# Editing a minibinder against mRNA interferase

Target, mRNA interferase: MAQGEVWWADLPPPAGSGPGFRRPVVVVQGDALNRSRLATAVCVPLTSNLRWADAPGNVLLTSRTTGLPKDSVANTSQIVALDRARLDECVAKPPRAKVDLLLWGVDVVLGR

Starting binder: MSEKEDIFEQVVMMIRALFRDFGKTDREIVERSIKDYEDFLKKYKHSEEYQERFKKIVEELKNQ

Co-folded model of the target and the binder:
């Protein structure tokens, strides 16, 4: 598991009730922590709902970039820490340039 | 669409969103981002044509 990788993940339900959701995520956690014993990974979920593509901080990732069936938007305002056990399958690593744009999108969300 | 063009289009989409939502209320965020995106295009070896296209788009957005 490394920064920038796209993984299928089992997200818990909002508020902790009901069934969880299987969604792709991008690992945004730095590789120093990824190599550590830390049990969680900070991720940004992807959505196929492209109406979110122009929200500040969001990044469009085409199906060719992610290897997923559909174009996706990295929805940076929904950044989340997940137990590593929830990361099921790595499907791609987008170009470093796209990963950097996503990290700047997170900075926008954080007001940096 | 080439990888360079795809990345450029994403940069343009991101700066347009920042101007739209922060250009009047939080100009410092937009100005810092302009500088960061200019450096980004150089870092990832976009040609002078791309860099000129970006500058022109930014100037147009500043004048809206």

The structures here are computed rather than measured, so every effect on binding is a prediction too.

## Round 1: Q10W and F22L

Both edits fall in the binder's first helix. Q10 lies against target V59, L60 and L101 and hydrogen-bonds to the L60 backbone, while binder F22 rests on target P56. When Q10W and F22L are introduced into the template (the best design so far), predicted binding declines sharply.

The variant has no reliable bound pose, and both edits are dropped. Tryptophan may be too bulky for the glutamine's site, but the edits cannot be judged separately.

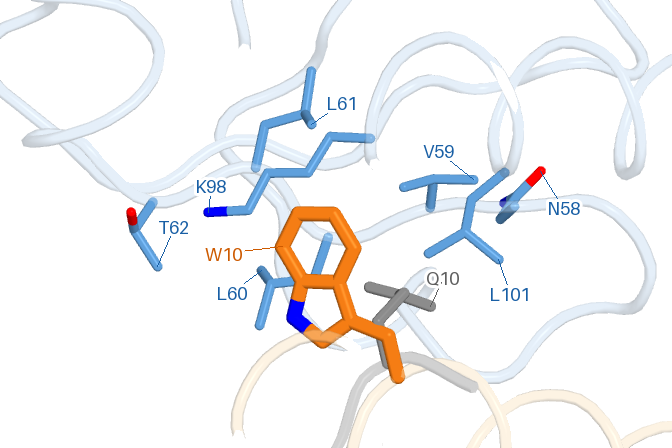
Q10W near target N58, V59, L60, L61, T62, K98 and L101, with the old side chain gray, the new one orange and target residues blue. Here and below, any dashes link polar atoms that lie close in one sampled model; the description keeps to bonds found in a majority of the models.

## Round 2: Q10M and D39Y

Methionine replaces Q10, the partner of the target's L60 backbone, and tyrosine replaces D39, a second-helix residue with no lasting target contact. Adding Q10M and D39Y to the binder should make binding weaker.

The binder's placement is uncertain, so no new contacts can be read. Methionine is about as long as glutamine but lacks its amide, which suggests that the hydrogen bond matters, although D39Y could also contribute. The template stands.

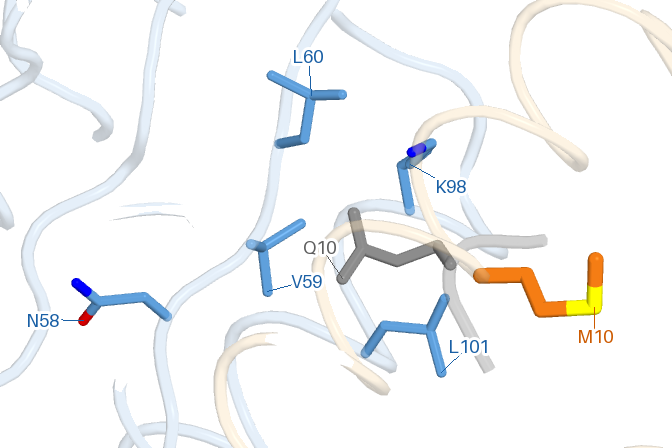
Q10M, overlaid on the template's pose, near target V59, L60 and L101.

## Round 3: M14V and K43R

In the first helix, M14 nestles against target V59 and L101; in the second, K43 forms a salt bridge with target D100. With M14V and K43R, the binder is predicted to bind more weakly than the template.

No dependable pose emerges, and neither edit is kept. Arginine preserves the positive charge, so the likelier cause is valine, which is short and less favorable in a helix. The pairing leaves that unproven.

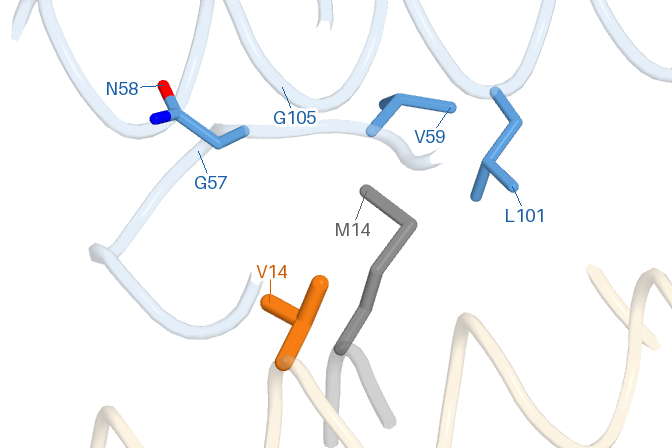
M14V near target V59, L101 and G105.

## Round 4: M13W

Binder M13, in the first helix, touches the small target residue A53. If M13W is made, binding to the target is likely to be poorer.

Without a trustworthy pose, contacts cannot explain the result. Perhaps a rigid indole ring fits badly where flexible methionine can adapt. The template keeps M13.

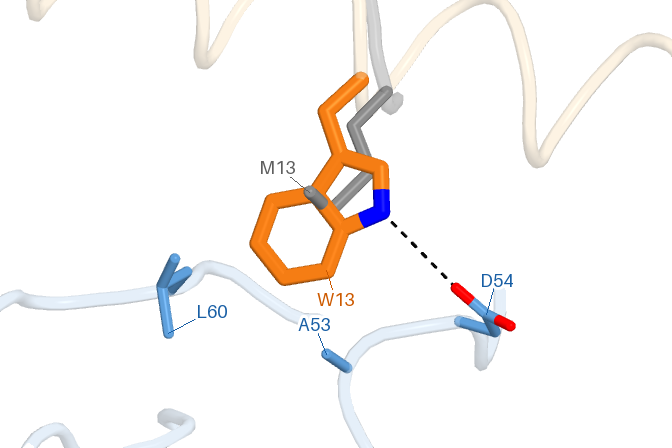
M13W near target A53, D54 and L60.

## Round 5: A17H

First-helix A17 only grazes D54 and P56 in a target loop. When A17H is introduced into the template, predicted binding holds about steady.

H17 now leans on target D54, but binder M13 loses target A53, and binder D21 and F22 lose target P56. The larger side chain seems to gain its contact at its neighbors' expense. The edit is not carried forward.

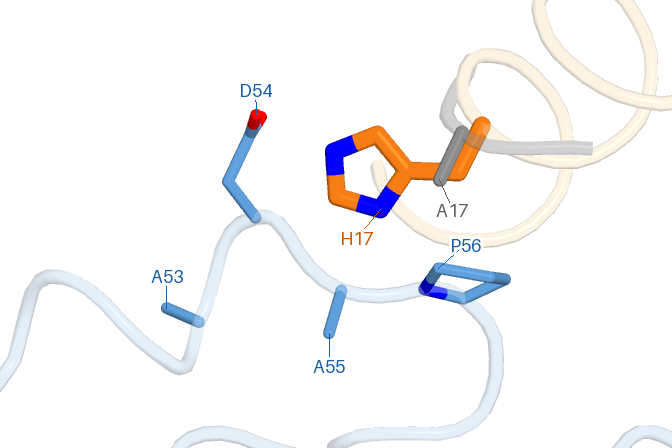
A17H near target A53, D54, A55 and P56.

## Round 6: Q10A

This edit trims Q10 to a methyl side chain where it meets target V59, L60 and L101. Adding Q10A to the binder should weaken binding.

The variant cannot be placed with confidence. Because this edit comes alone, it shows that the glutamine itself contributes, probably through both its packing and its hydrogen bond to the target backbone. Q10 stays.

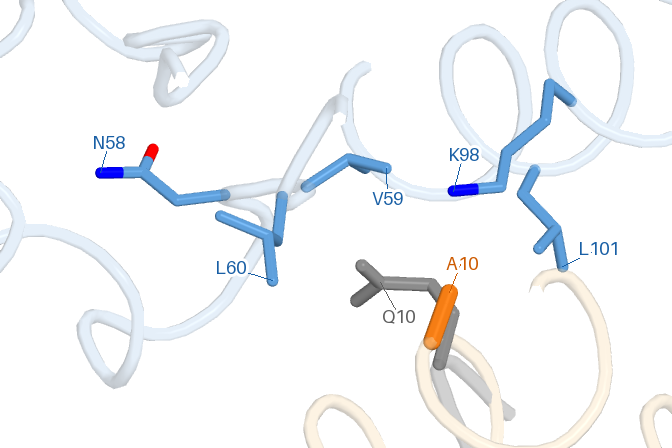
Q10A near target V59, L60 and L101.

## Round 7: I29F

I29 sits in the binder's second helix and makes no consistent contact with the target. With I29F, the binder is predicted to bind far more strongly than the template.

F29 reaches target V108. Phenylalanine extends farther than isoleucine, so it plausibly covers a hydrophobic surface that the binder was underusing. This variant becomes the template.

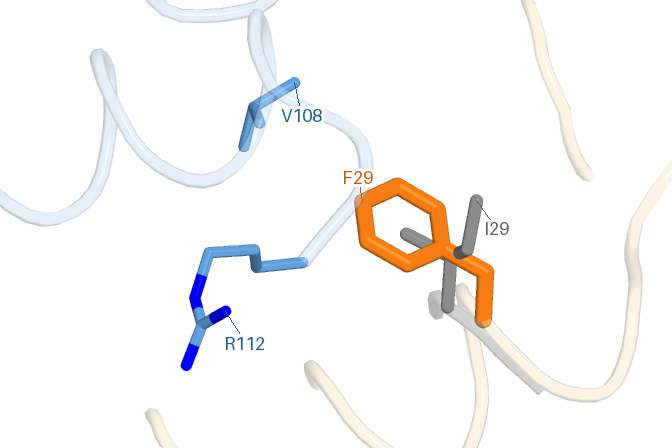
I29F near target V108 and R112.

## Round 8: S33H

One helical turn from binder F29, S33 has no stable partner on the target. If S33H is made, binding is likely to be better.

H33 just brushes target V108 and R112, while binder F29 gains contact with target G111. Such light contacts explain the result only partly; histidine may help seat this stretch of helix against the end of the target chain. S33H joins the template.

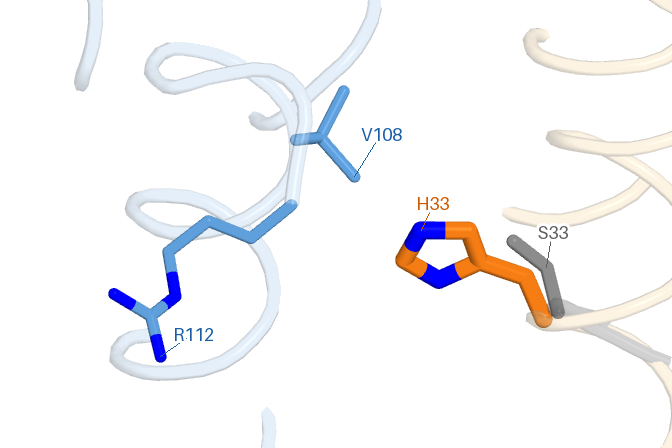
S33H near target V108 and R112.

## Round 9: M13H and F40Y

Binder M13 touches target A53, and second-helix F40 lies among target A97, L101 and W104. When M13H and F40Y are introduced into the template, predicted binding declines steeply.

H13 hydrogen-bonds to the target's A53 backbone and to D54, which it also touches. Y40 keeps the ring's partners and adds a hydrogen bond to the target's A97 backbone. Binder R32 and H33 gain contacts too, but binder E3 loses target P95, and binder I7 loses target A97 and K98.

New hydrogen bonds need not be a net gain, since polar groups give up water to form them. That cost, or a shift of the first helix, may be responsible. Neither edit is isolated, and both are dropped.

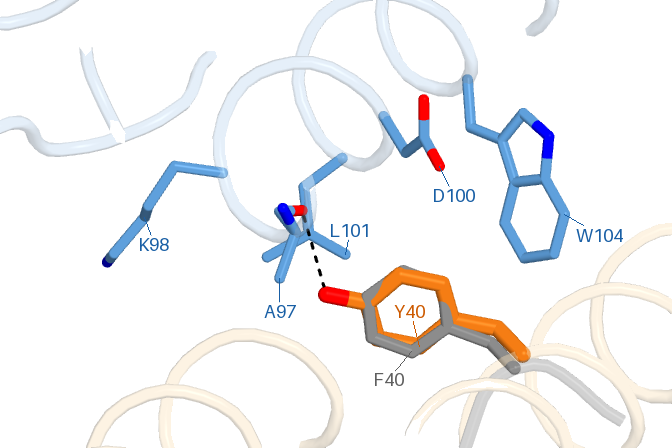
F40Y near target A97, L101 and W104.

## Round 10: F29I

Binder F29, now against target V108 and G111, returns to isoleucine with H33 still present. Adding F29I to the binder should make binding weaker.

I29 again fails to engage the target. Binder R32 gains a hydrogen bond to the target's R112 backbone and binder H33 settles onto target V108, but these apparently do not replace the ring's packing. The template keeps F29.

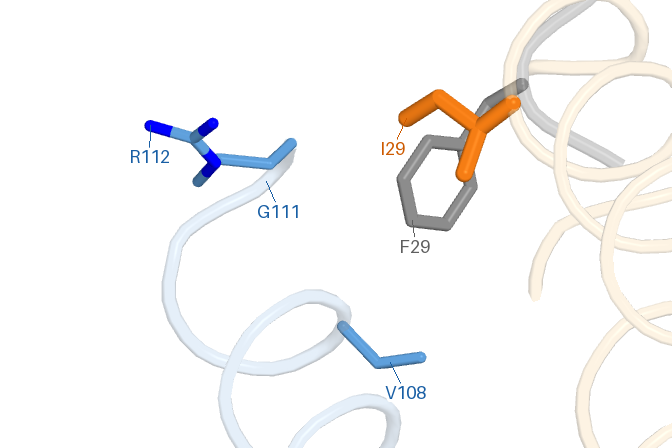
F29I near target V108, G111 and R112.

## Round 11: Q10V

In this template, Q10 touches target V59 and L101 and still hydrogen-bonds to the L60 backbone. With Q10V, the binder is predicted to bind far more weakly than the template.

V10 retains only target L101, although binder M13 picks up target L60. Valine cannot supply the side-chain hydrogen bond. Tryptophan, methionine and alanine also lack the amide, which suggests that this site needs glutamine's combination of reach and polarity. Q10V is discarded.

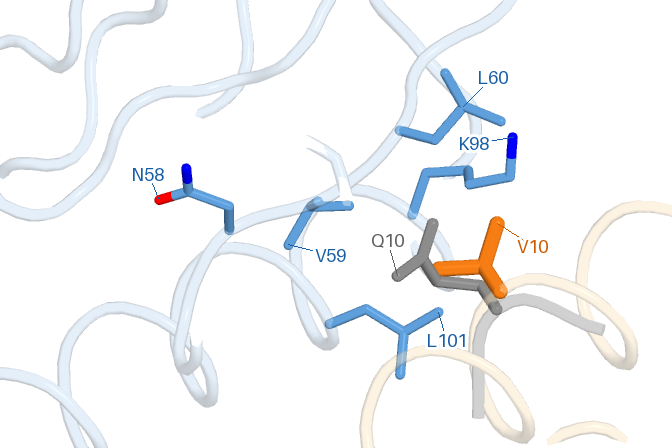
Q10V near target V59, L60 and L101.

## Round 12: D36K and D39Y

In the second helix, D36 lies against target W104, while binder D39 has no regular partner. If D36K and D39Y are made, binding is likely to be better.

K36 keeps target W104 and forms a salt bridge with target D107, and Y39 also meets the tryptophan. Binder R32 gains hydrogen bonds to the backbone of target G111 and R112, binder H33 gains target V108, and binder I7 loses target K98.

A positive charge near an aspartate and a ring beside a tryptophan both make chemical sense, so neither edit gets sole credit. Both enter the template. D39Y also appears in round 2, a reminder that a pair's outcome need not describe each member.

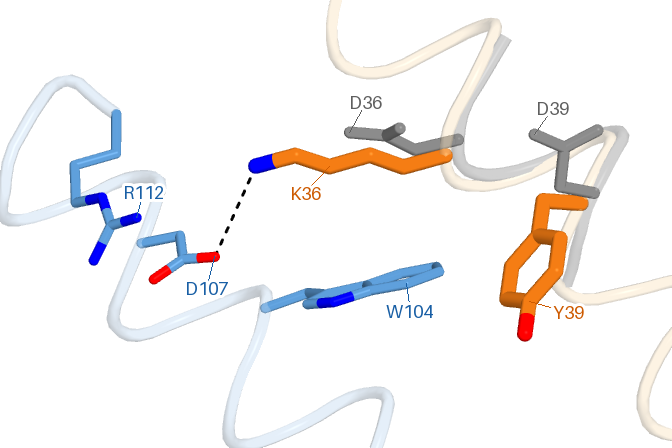
D36K and D39Y near target W104, D107 and R112.

## Round 13: A17Y and D21I

Binder A17 skims target D54, A55 and P56, and binder D21, a turn farther on, rests against that proline. When A17Y and D21I are introduced into the template, predicted binding falls a long way.

Y17 presses on target A55 and P56, but I21 finds no lasting contact. Binder R20 and R32 lose their hydrogen bonds to the backbone of target D54 and G111, respectively, and binder F22 loses target P56. As in round 5, bulk at position 17 may displace neighbors from the loop, though D21I could share the blame. Neither is kept.

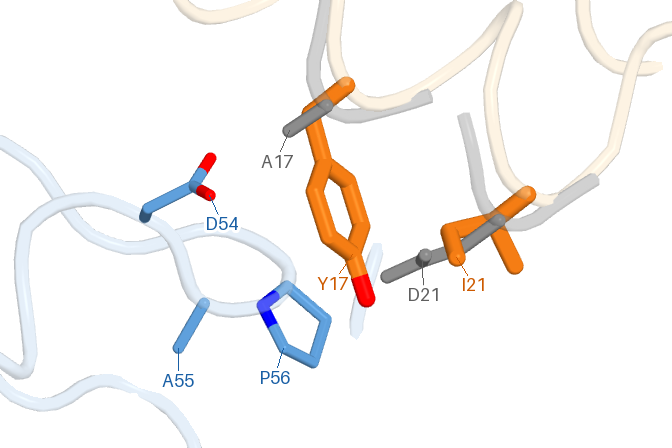
A17Y and D21I near target D54, A55 and P56.

## Round 14: I7N and F29L

First-helix I7 touches target A97, and binder F29 covers target V108, G111 and R112. Adding I7N and F29L to the binder should make binding tighter.

N7 hydrogen-bonds to target K98, and L29 keeps target G111 and R112. Binder H33 gains target W104, binder K36 hydrogen-bonds to the target's R112 backbone, and binder E3 loses target P95. Asparagine may suit the nearby lysine, while leucine, branching farther from the backbone than isoleucine, may retain enough reach. Their shares are unknown, and both go into the template.

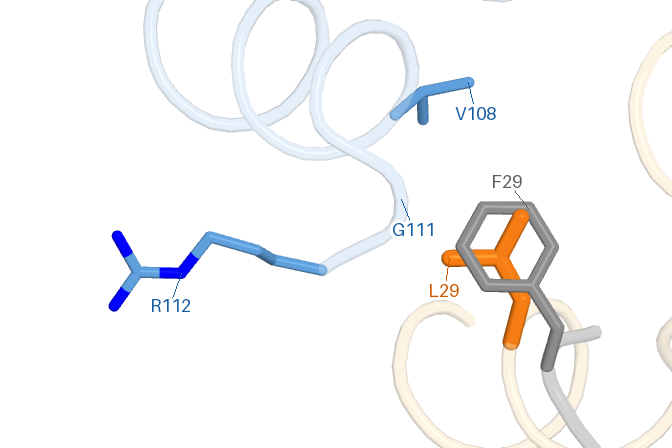
F29L near target V108, G111 and R112.

## Round 15: R32D

Second-helix R32 hydrogen-bonds to the backbone of target G111 and R112. With the charge reversed by R32D, the binder is predicted to bind about as strongly as the template.

D32 makes no sustained contact, so the arginine's bonds appear to be worth little, perhaps because a chain end tends to be mobile and exposed to water. The template retains R32.

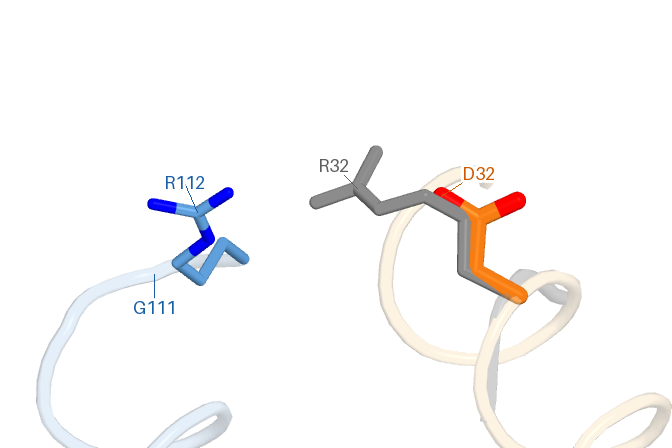
R32D near target G111 and R112.

## Round 16: V11N and A17L

In the first helix, V11 sits against target L101, and A17 lightly touches the target loop from D54 to P56. If V11N and A17L are made, binding is likely to be much poorer.

No convincing pose is available. Asparagine would put a polar group against a hydrophobic side chain, and leucine might crowd the loop; either or both could matter. The template is unchanged.

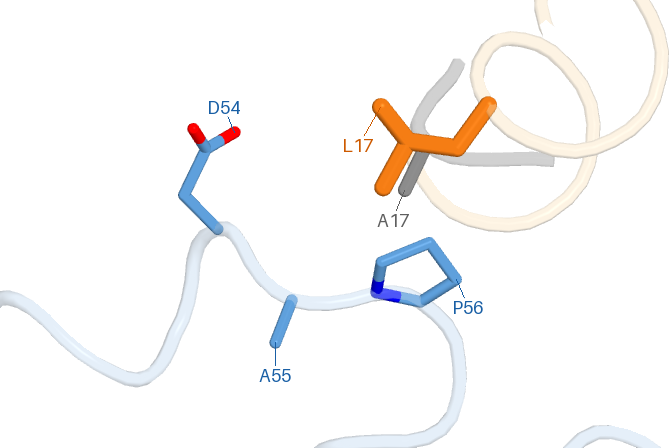
A17L near target D54, A55 and P56.

## Round 17: K36V and Y44Q

Binder K36 engages target W104, D107 and the R112 backbone. Farther along the second helix, Y44 lies against target A97 and D100 and hydrogen-bonds to the latter. When K36V and Y44Q are introduced into the template, predicted binding drops sharply.

The bound arrangement is unresolved. Valine cannot form the salt bridge and glutamine lacks the ring's broad surface, so the helix may lose its hold at either site or both. Both edits are set aside.

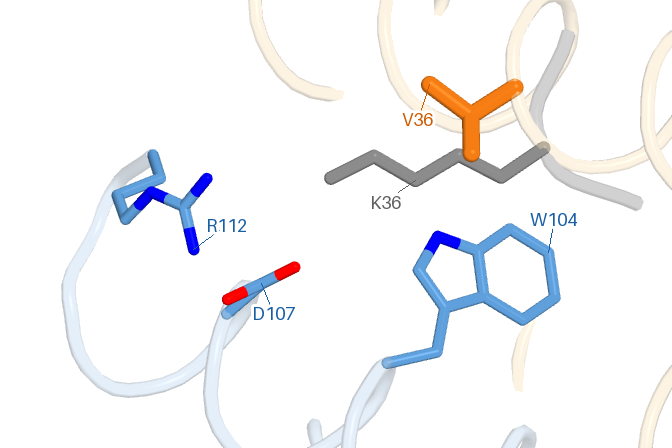
K36V near target W104, D107 and R112.

## Round 18: V11M and R20Y

Binder V11 touches target L101, while first-helix R20 holds target D54 through a salt bridge and a hydrogen bond to its backbone. Adding V11M and R20Y to the binder should weaken binding.

M11 scarcely meets target L101, and Y20 has no stable contact. Binder Q10 gains packing with target L60, but binder M13 and Y44 lose theirs with target D54 and D100, respectively. The lost charge pair and a looser hydrophobic fit are both plausible causes. Neither edit is kept.

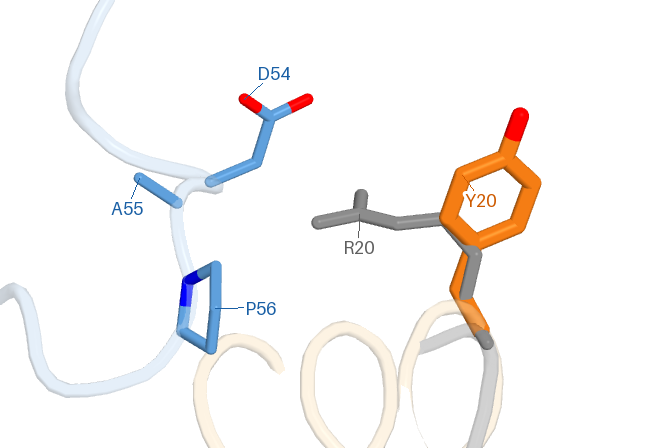
R20Y near target D54, A55 and P56.

## The best design

The last template differs from the start by I7N, I29L, S33H, D36K and D39Y. It is predicted to bind far better than the starting binder, and its interface is modeled with confidence.

Final binder: MSEKEDNFEQVVMMIRALFRDFGKTDRELVERHIKKYEYFLKKYKHSEEYQERFKKIVEELKNQ

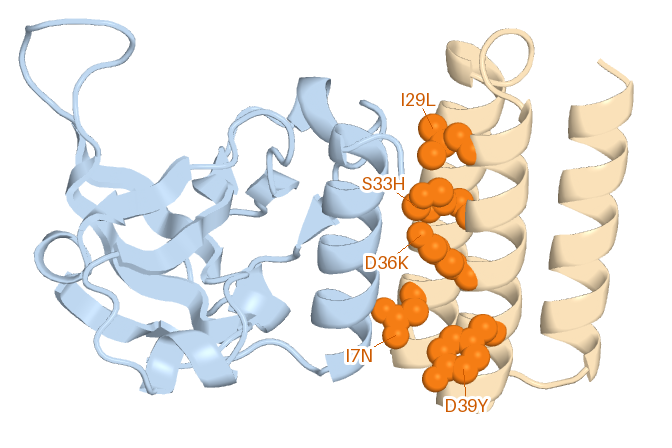
The whole final complex, with the target pale blue, the binder pale orange and side chains that differ from the start shown as orange spheres.

## What this target wants

The predictions favor a binder that covers target V59, A97, L101, W104 and V108 with nonpolar and aromatic side chains. The binder's first helix supplies V11, M14 and L18, and its second supplies H33, Y37, Y39, F40 and Y44. Single edits most clearly support glutamine at position 10, reaching the target's L60 backbone, histidine over serine at 33, and a hydrophobic residue at 29 that reaches the end of the target chain. Phenylalanine does this, as does leucine when tested alongside N7, whereas isoleucine falls short.

Around that core, the favored design matches polar partners: binder D6 and N7 with target K98, binder R20 with target D54, binder K36 with target D107, and binder K43 and Y44 with target D100. These rest on modeled contacts and paired edits, so their individual worth is less certain. Binder R32 appears dispensable.

The predictions argue against replacing Q10, putting tryptophan at 13 or, more tentatively, adding polarity at 11 or 40. Alanine is enough at 17, where no variant with a larger residue improves predicted binding, and where a new contact can cost the neighboring residues theirs.